The target is a pyridoxamine 5'-phosphate oxidase family protein from Halobacteriales.

Target sequence: MGDTDSHRLDDDALDAVLSTGGVGVLAFASGADDPPHSVPVSYGYDAETESLFFRLAVGGDSTKAELLDAPATFTVYREGEDGYESVVAQGQLESIAEEDVDPSVLDGLSRVDIPLFDAFERDTREIQFEFVRLDAADATGKRTLE

Starting minibinder sequence: SFEEERRRLEEEVKRMSREQPDEVRREIEELMEKAKRGEATEEEVDRLFADFLGIWVYILNQFDKDEELIRRSEELHKMFLELGAAVRRQ

Co-folded model of the target and the binder:
């Protein structure tokens, strides 16, 4: 039984994986006959609030309300010294209001990658961007050996 | 050359990043006046804050040594807190 207790990440290992940053996959539920909608996303993480942060496109075929309505799953993995480590977090996405931003949250948000011109072309874009938060307090992690 | 074009673009973005805080301040002030008349919505504040947050994160990533620009962004955040409170009191 090589898949028992020793393969589950403890809280420190889980925080280490999420603190790496980079790109993971955010997936949204679809209708019963449709595959889930999945997108690769840059993410940030704040261990103090156990929060994941994403910058998502809204407009065109999706609205802010539609993004916040569906539960989502975030998955990320990385290669460690002894194999792969993965983390899965699930829940509702929440918008970020002005009163939600303290220094630790801002630091986590700052790890989300923003291309050179996206921040400053706001008046002419059809596509808008929203920062959202996913609670990672119940996230689970696993380690697999090479 | 590609390197010369990229440098020119980066200089233009830096110039715009210094101008954006003044633009956002004016928009906050306009929404604050609307809030005093009971005409502002939380959606308007949320939209403007989302735009500002993108600027703020970009400044922290790309201009983290520009203490004046960072200070101005922190002042705008305080103004957003006041604006949000004013809209909720309507």
């Amino acid at each position: 039984m090589g898949d028992t207790d020793s393969h589950r990440l403890d809280d420190d290992a889980l925080d280490a994986v999420l603190s790496t940053g980079g790109v993971g996959v955010l997936a949204f539920a679809s209708g019963a006959d449709d595959p889930p909608h999945s997108v690769p996303v840059s993410y940030g993480y704040d261990a103090e609030t156990e929060s994941l942060f994403f910058r998502l496109a809204v407009g065109g075929d999706s609205t802010k309300a539609e993004l916040l309505d569906a539960p989502a799953t975030f998955t990320v993995y990385r290669e460690g010294e002894d194999g792969y480590e993965s983390v899965v977090a699930q829940g509702q996405l929440e918008s970020i209001a002005e009163e939600d931003v303290d220094p630790s949250v801002l630091d986590g948000l700052s790890r989300v990658d923003i291309p050179l011109f996206d921040a400053f072309e706001r008046d002419t874009r059809e596509i808008q961007f929203e920062f959202v938060r996913l609670d990672a307090a119940d996230a689970t992690g696993k380690r697999t050996l090479e | 050359s590609f390197e010369e074009e990229r440098r020119r673009l980066e200089e233009e973005v830096k110039r715009m990043s210094r101008e954006q805080p003044d633009e956002v301040r004016r928009e906050i002030e306009e929404l604050m006046e609307k809030a005093k008349r009971g005409e502002a919505t939380e959606e308007e504040v949320d939209r403007l804050f989302a735009d500002f947050l993108g600027i703020w994160v970009y400044i922290l990533n790309q201009f983290d040594k520009d203490e004046e620009l960072i200070r101005r962004s922190e002042e705008l955040h305080k103004m957003f807190l006041e604006l949000g409170a004013a809209v909720r009191r309507q």

All structures and binding changes here come from computational predictions, and none is measured.

Is a candidate with the binder edit R88I likely to gain or lose affinity relative to the starting design, our first reference? It is predicted to lose a great deal. R88, on the binder's third helix, forms salt bridges with target E98 and E99. Isoleucine has no charge to offer this acidic pair, which may be why the candidate finds no reliable placement. R88 stays.

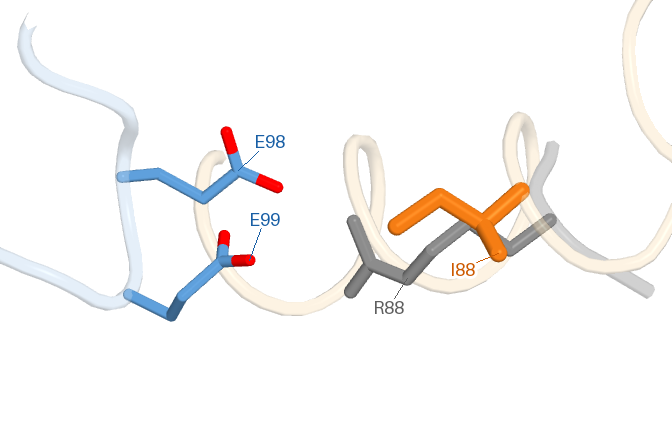
R88I near target E98 and E99, overlaid on the reference pose, with the old side chain gray, the new one orange and target residues blue. The close-ups each come from a single predicted structure, whose polar contacts are dashed; the text follows the consensus of the predictions, so the two can differ.

Does V45N+D46Q+Y58W make the binder less sticky in the model? Yes, it is predicted to be far less sticky, and is set aside. In the reference, binder V45 and D46 lie near target E98, while Y58 rests against target I114, L116, A119 and F120. No convincing complex emerges, and the three second-helix edits cannot be judged separately.

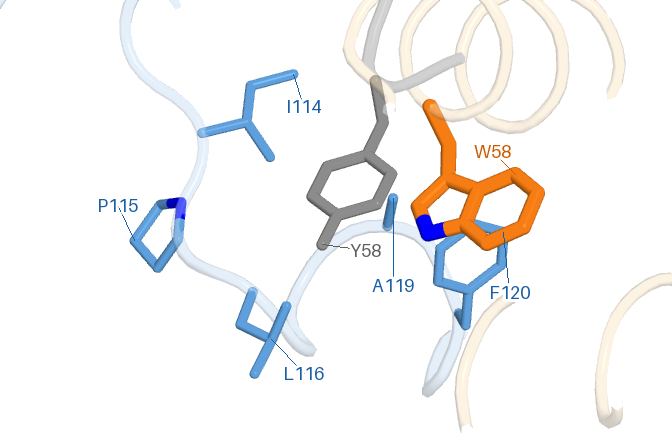
Y58W overlaid on the reference pose, with target I114, P115, L116, A119 and F120.

If D51L were the only difference from the reference, would predicted binding remain the same? No, it is expected to fall sharply. D51, on the binder's second helix, lies against target R122 and forms a salt bridge with it. Leucine is similar in size but uncharged, so the lost pairing plausibly explains why the binder's position becomes uncertain.

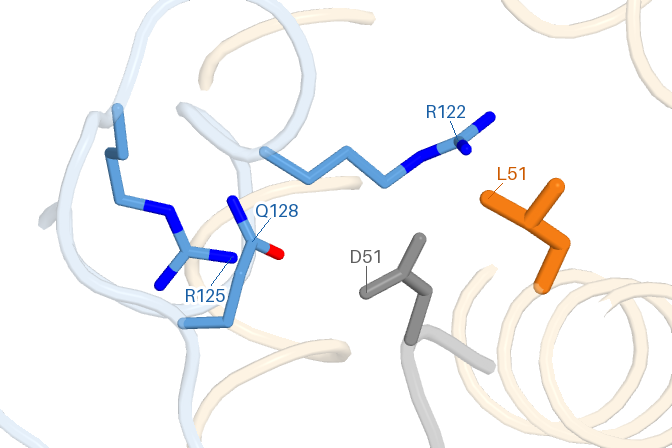
D51L overlaid on the reference pose, with target R122, R125 and Q128.

Is the D46Y candidate likely to gain or lose affinity? It is predicted to lose heavily. Binder D46 sits close to target E98, so removing a like charge looks attractive, yet no dependable pose results. The contacts do not explain this, although the ring may be too bulky here.

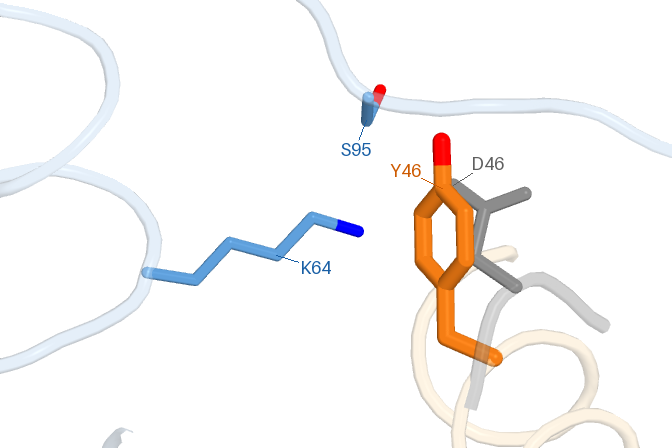
D46Y overlaid on the reference pose, with target K64 and S95.

With F49R, should we expect a less sticky binder? Yes, much less sticky by prediction. F49, on the binder's second helix, nestles against target A97, E98 and V101. Arginine might seem a partner for E98, but the candidate cannot be placed with confidence, suggesting that this spot needs a nonpolar ring more than a complementary charge.

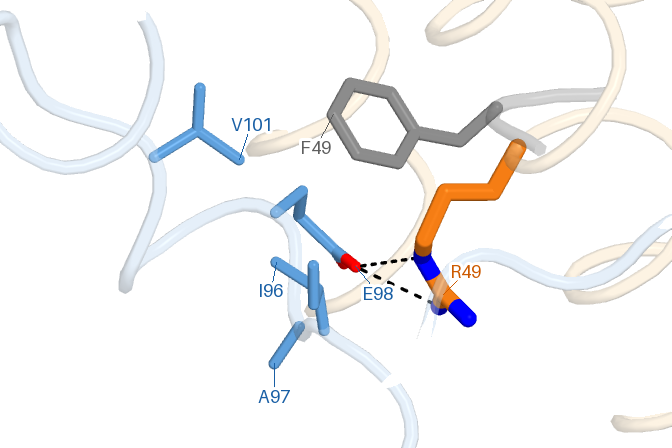
F49R beside target I96, A97, E98 and V101.

Would F49R+V57I leave predicted binding unchanged? No, computed binding drops steeply. Binder V57 ordinarily touches target L109, S110, I114 and F131, and isoleucine adds one carbon there. Again there is no trustworthy pose. Since F49R is damaging alone, we learn only that V57I does not rescue it.

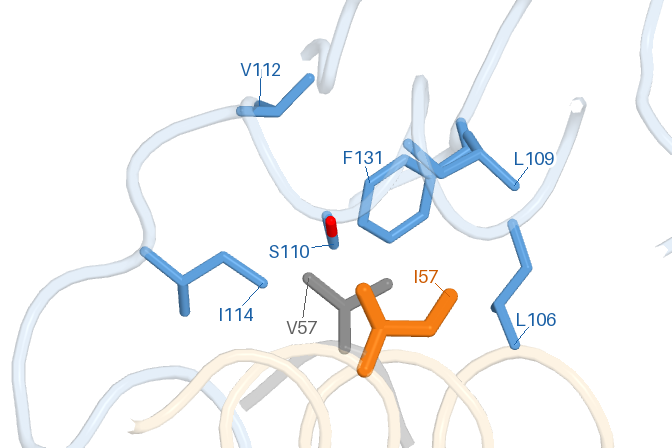
V57I overlaid on the reference pose, with target L109, S110, I114 and F131.

Is L9M+L60Q+N61L likely to raise or lower affinity? Likely neither: predicted affinity holds, and the reference stays. Binder M9, on the first helix, still meets target F117, and Q60 still meets target L106. Binder L61 loses asparagine's hydrogen bond to the backbone of target S110, while binder L53 picks up target I96. These small changes may offset one another.

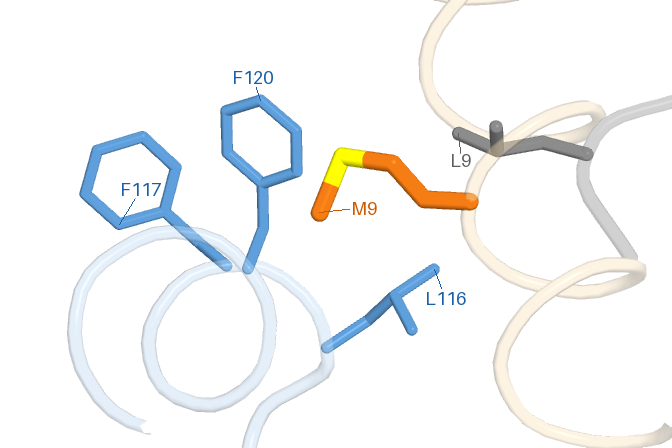
L9M beside target L116, F117 and F120.

Does L53E+L81K make the modelled binder less sticky? Yes, the predicted loss is large. Binder L53 sits against target L109 and F131, and L81 against target E98 and E99. The candidate has no clear bound position. Burying glutamate among nonpolar side chains is the likelier cost, though neither edit is tested alone.

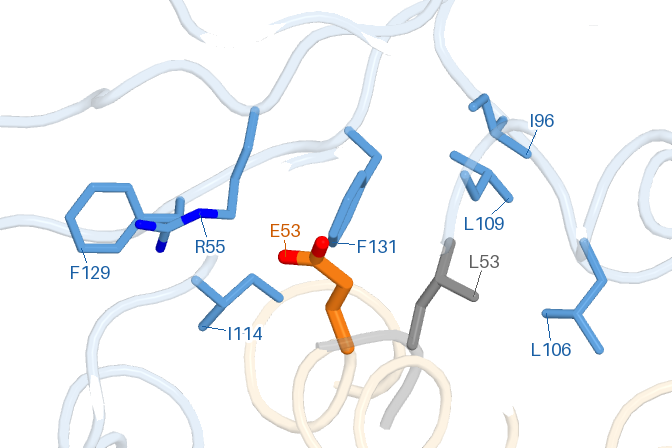
L53E overlaid on the reference pose, with target I96, L106, L109 and F131.

If only L9F+L48V+A50G separated a candidate from the reference, would computed binding hold? No, it is predicted to decrease greatly. Binder L9 contacts target F117, while L48 only grazes target R122 and A50 grazes target F129 and E130. No credible complex remains. Glycine could loosen the second helix, but the other two edits may also contribute.

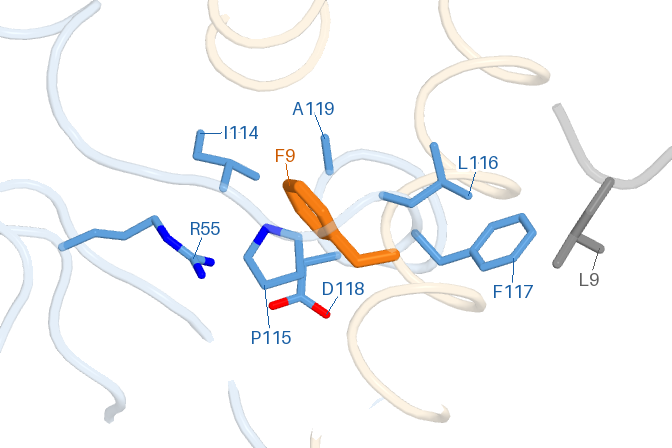
L9F overlaid on the reference pose, with target residues I114 through A119.

Is the L81I candidate likely to gain or lose affinity? Probably neither, as the prediction is about the same. On the binder's third helix, isoleucine keeps the contact with target E98 and gives up E99, suggesting that this second contact matters little. The reference keeps L81.

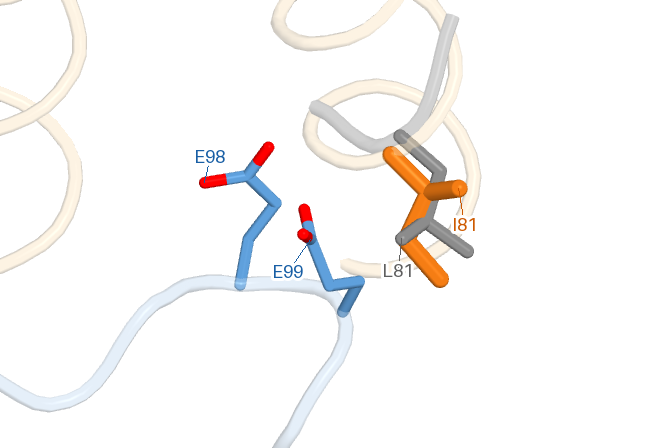
L81I beside target E98 and E99.

With Q62Y, is the binder expected to become less sticky? No, it is predicted to become stickier. Q62, on the binder's second helix, has no lasting partner. Tyrosine lies against target I114 and L116 and hydrogen-bonds to their backbone, so both its ring and its hydroxyl probably help. Elsewhere, binder R6, E10 and L53 gain contacts with target F117, L116 and I96 respectively, while binder V57 leaves target S110. This candidate becomes the reference.

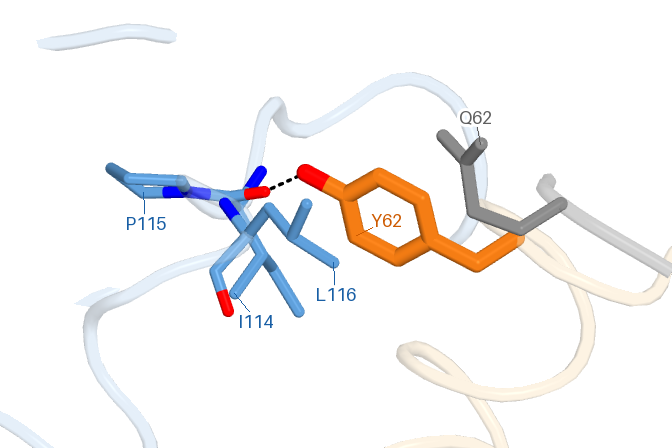
Q62Y beside target I114, P115 and L116.

Would predicted binding remain the same with F49H+G84Y added to this reference? No, it is expected to fall a long way. Binder F49 covers target I96, A97, E98 and V101, and G84 just brushes E98. The candidate's placement is unresolved. Histidine may be too polar for that patch, or tyrosine too large for glycine's space, and neither is kept.

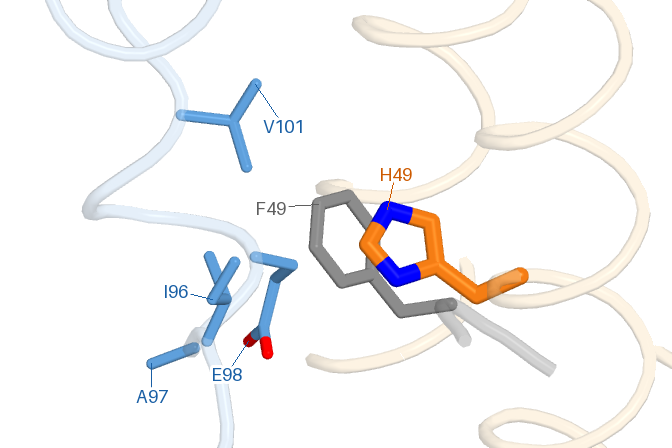
F49H beside target I96, A97, E98 and V101.

Is A50Q+Y58W likely to raise or lower affinity? It is predicted to raise it. Binder A50 touches only target E130, whereas glutamine also reaches F131 and hydrogen-bonds to the backbone of target I96 and F131. Binder W58 preserves tyrosine's contacts and adds target A119. Binder Q20, R47 and N61 also gain bonds to the target backbone. Glutamine's reach is a plausible cause, though it is not isolated. Both edits enter the reference.

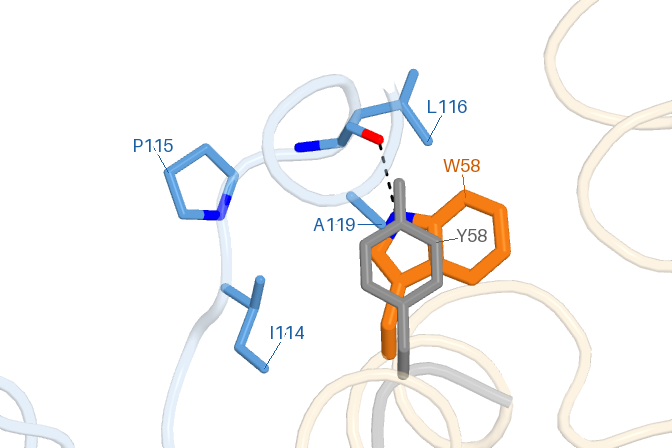
Y58W beside target I114, P115, L116 and A119.

Does V13A+M16R+W58Y make the binder less sticky in the model? Yes, it is predicted to be far less sticky. In the reference, binder V13 meets target L116, F117 and F120, and M16 meets F120. Now the pose shifts and none of the edited residues holds a steady contact. Shrinking one nonpolar side chain and charging another may undermine the first helix's hold. The reference is unchanged.

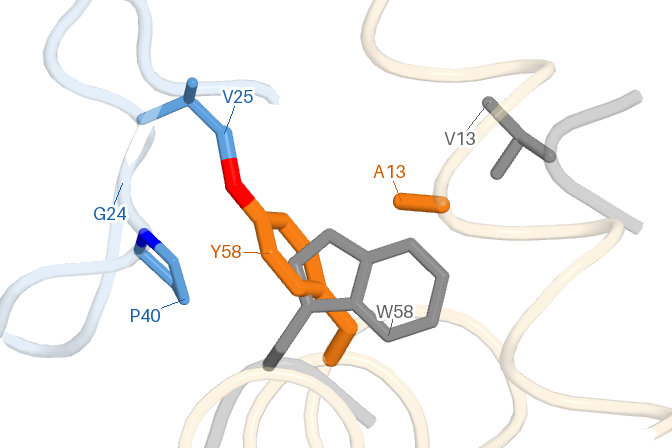
W58Y and V13A near target G24, V25 and P40, with the reference binder overlaid on the candidate's pose.

If V13A+P21L+W58Y were the only difference from the reference, would computed binding stay level? No, it is predicted to increase. Binder A13 retains target F120, Y58 adds target D118, and R6 and E10 reach target L116, although binder L9 leaves target F117. Binder L21 has no regular target contact, but replacing proline may steady the first helix. This candidate differs from the previous one only at positions 16 and 21, so the contrast points to keeping M16, gaining L21 or both. It becomes the reference.

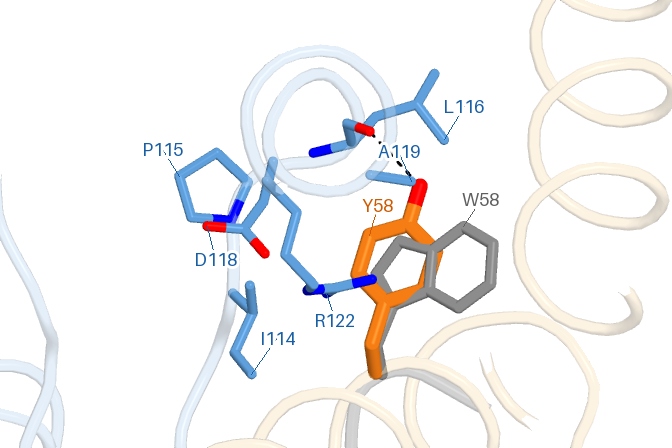
W58Y beside target I114, L116, D118 and A119.

Is the R47L+Q50D+L60Y candidate likely to gain or lose affinity? It is predicted to lose affinity, and is not kept. Binder L47 gives up arginine's contacts with target Q128, F129 and E130, including a salt bridge. Binder D50 pairs with target K64, but loses glutamine's backbone bonds and brings a like charge near target E130. Binder Y60 still touches target L106 and S110, so the changes around E130 seem the likelier cause.

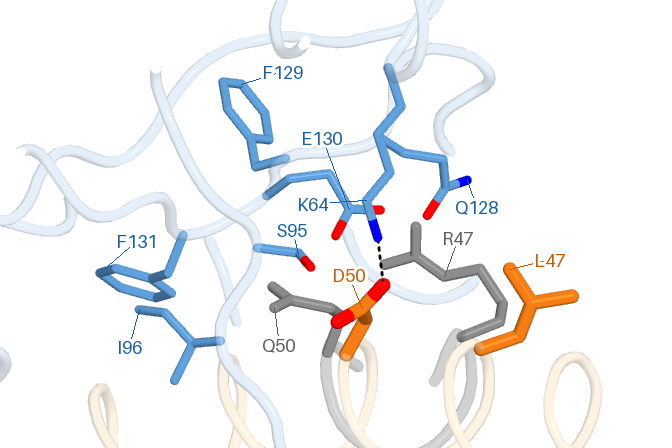
Q50D and R47L beside target K64, I96 and Q128 through F131.

With R6F+V45K, should we expect a less sticky binder? Yes, and by a wide predicted margin. Binder R6 leans on target L116 and V45 skims target E98, but neither replacement keeps a consistent contact. Such modest losses do not readily explain so large a drop. The reference stands.

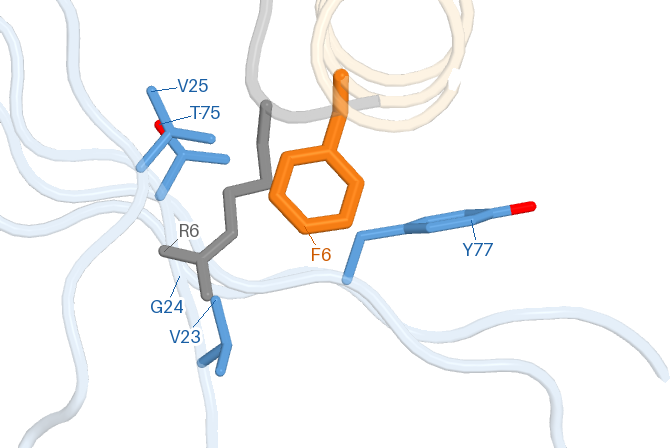
R6F near target V23, G24, V25, T75 and Y77, with the reference binder overlaid on the candidate's pose.

Would Q20F alone leave predicted binding the same? No, it is expected to decrease. Q20, on the binder's first helix, hydrogen-bonds to target R122 and the backbone of A119. Phenylalanine still lies against R122 but can make neither bond. Nearby contacts rearrange, and new salt bridges from binder E27 and D51 to target R122 apparently do not compensate. Q20 stays.

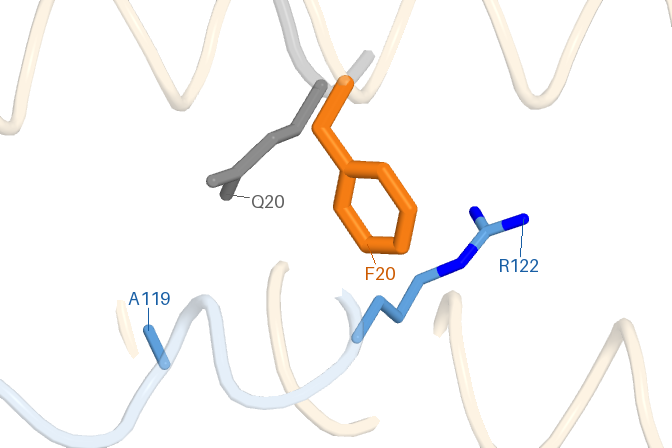
Q20F beside target A119 and R122.

The best design overall carries V13A+P21L+A50Q+Q62Y, with position 58 back at tyrosine. It is predicted to bind far better than the start, through a confidently modelled interface.

Final sequence: SFEEERRRLEEEAKRMSREQLDEVRREIEELMEKAKRGEATEEEVDRLFQDFLGIWVYILNYFDKDEELIRRSEELHKMFLELGAAVRRQ

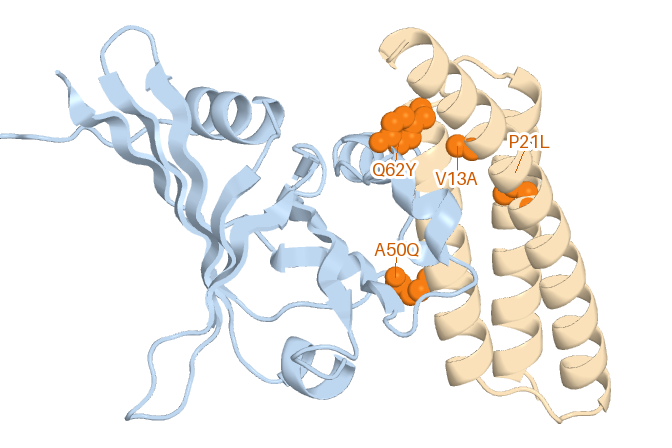
The whole final complex, with the target pale blue, the binder pale orange and side chains that differ from the start as orange spheres.

The predictions favor a binder whose second helix lays nonpolar side chains, F49, L53, W56 and V57, across target I96, V101, L106, L109, I114 and F131. Around that core, they favor residues that hydrogen-bond to the target's backbone: glutamine at binder positions 20 and 50, and tyrosine at 58 and 62. On the first helix, binder A13 and M16 supply nonpolar contact with target F120. Charge appears to matter at the edges, where binder R47 pairs with target E130, R88 pairs with target E98, and D51 can pair with target R122.

Binder positions 9, 60, 61 and 81 accept some substitutions with little predicted change. The predictions argue against replacing the edge charges or Q20 with nonpolar residues, putting charge into the core, or placing tyrosine at position 46, with the caution that edits tried only in combination give less certain lessons.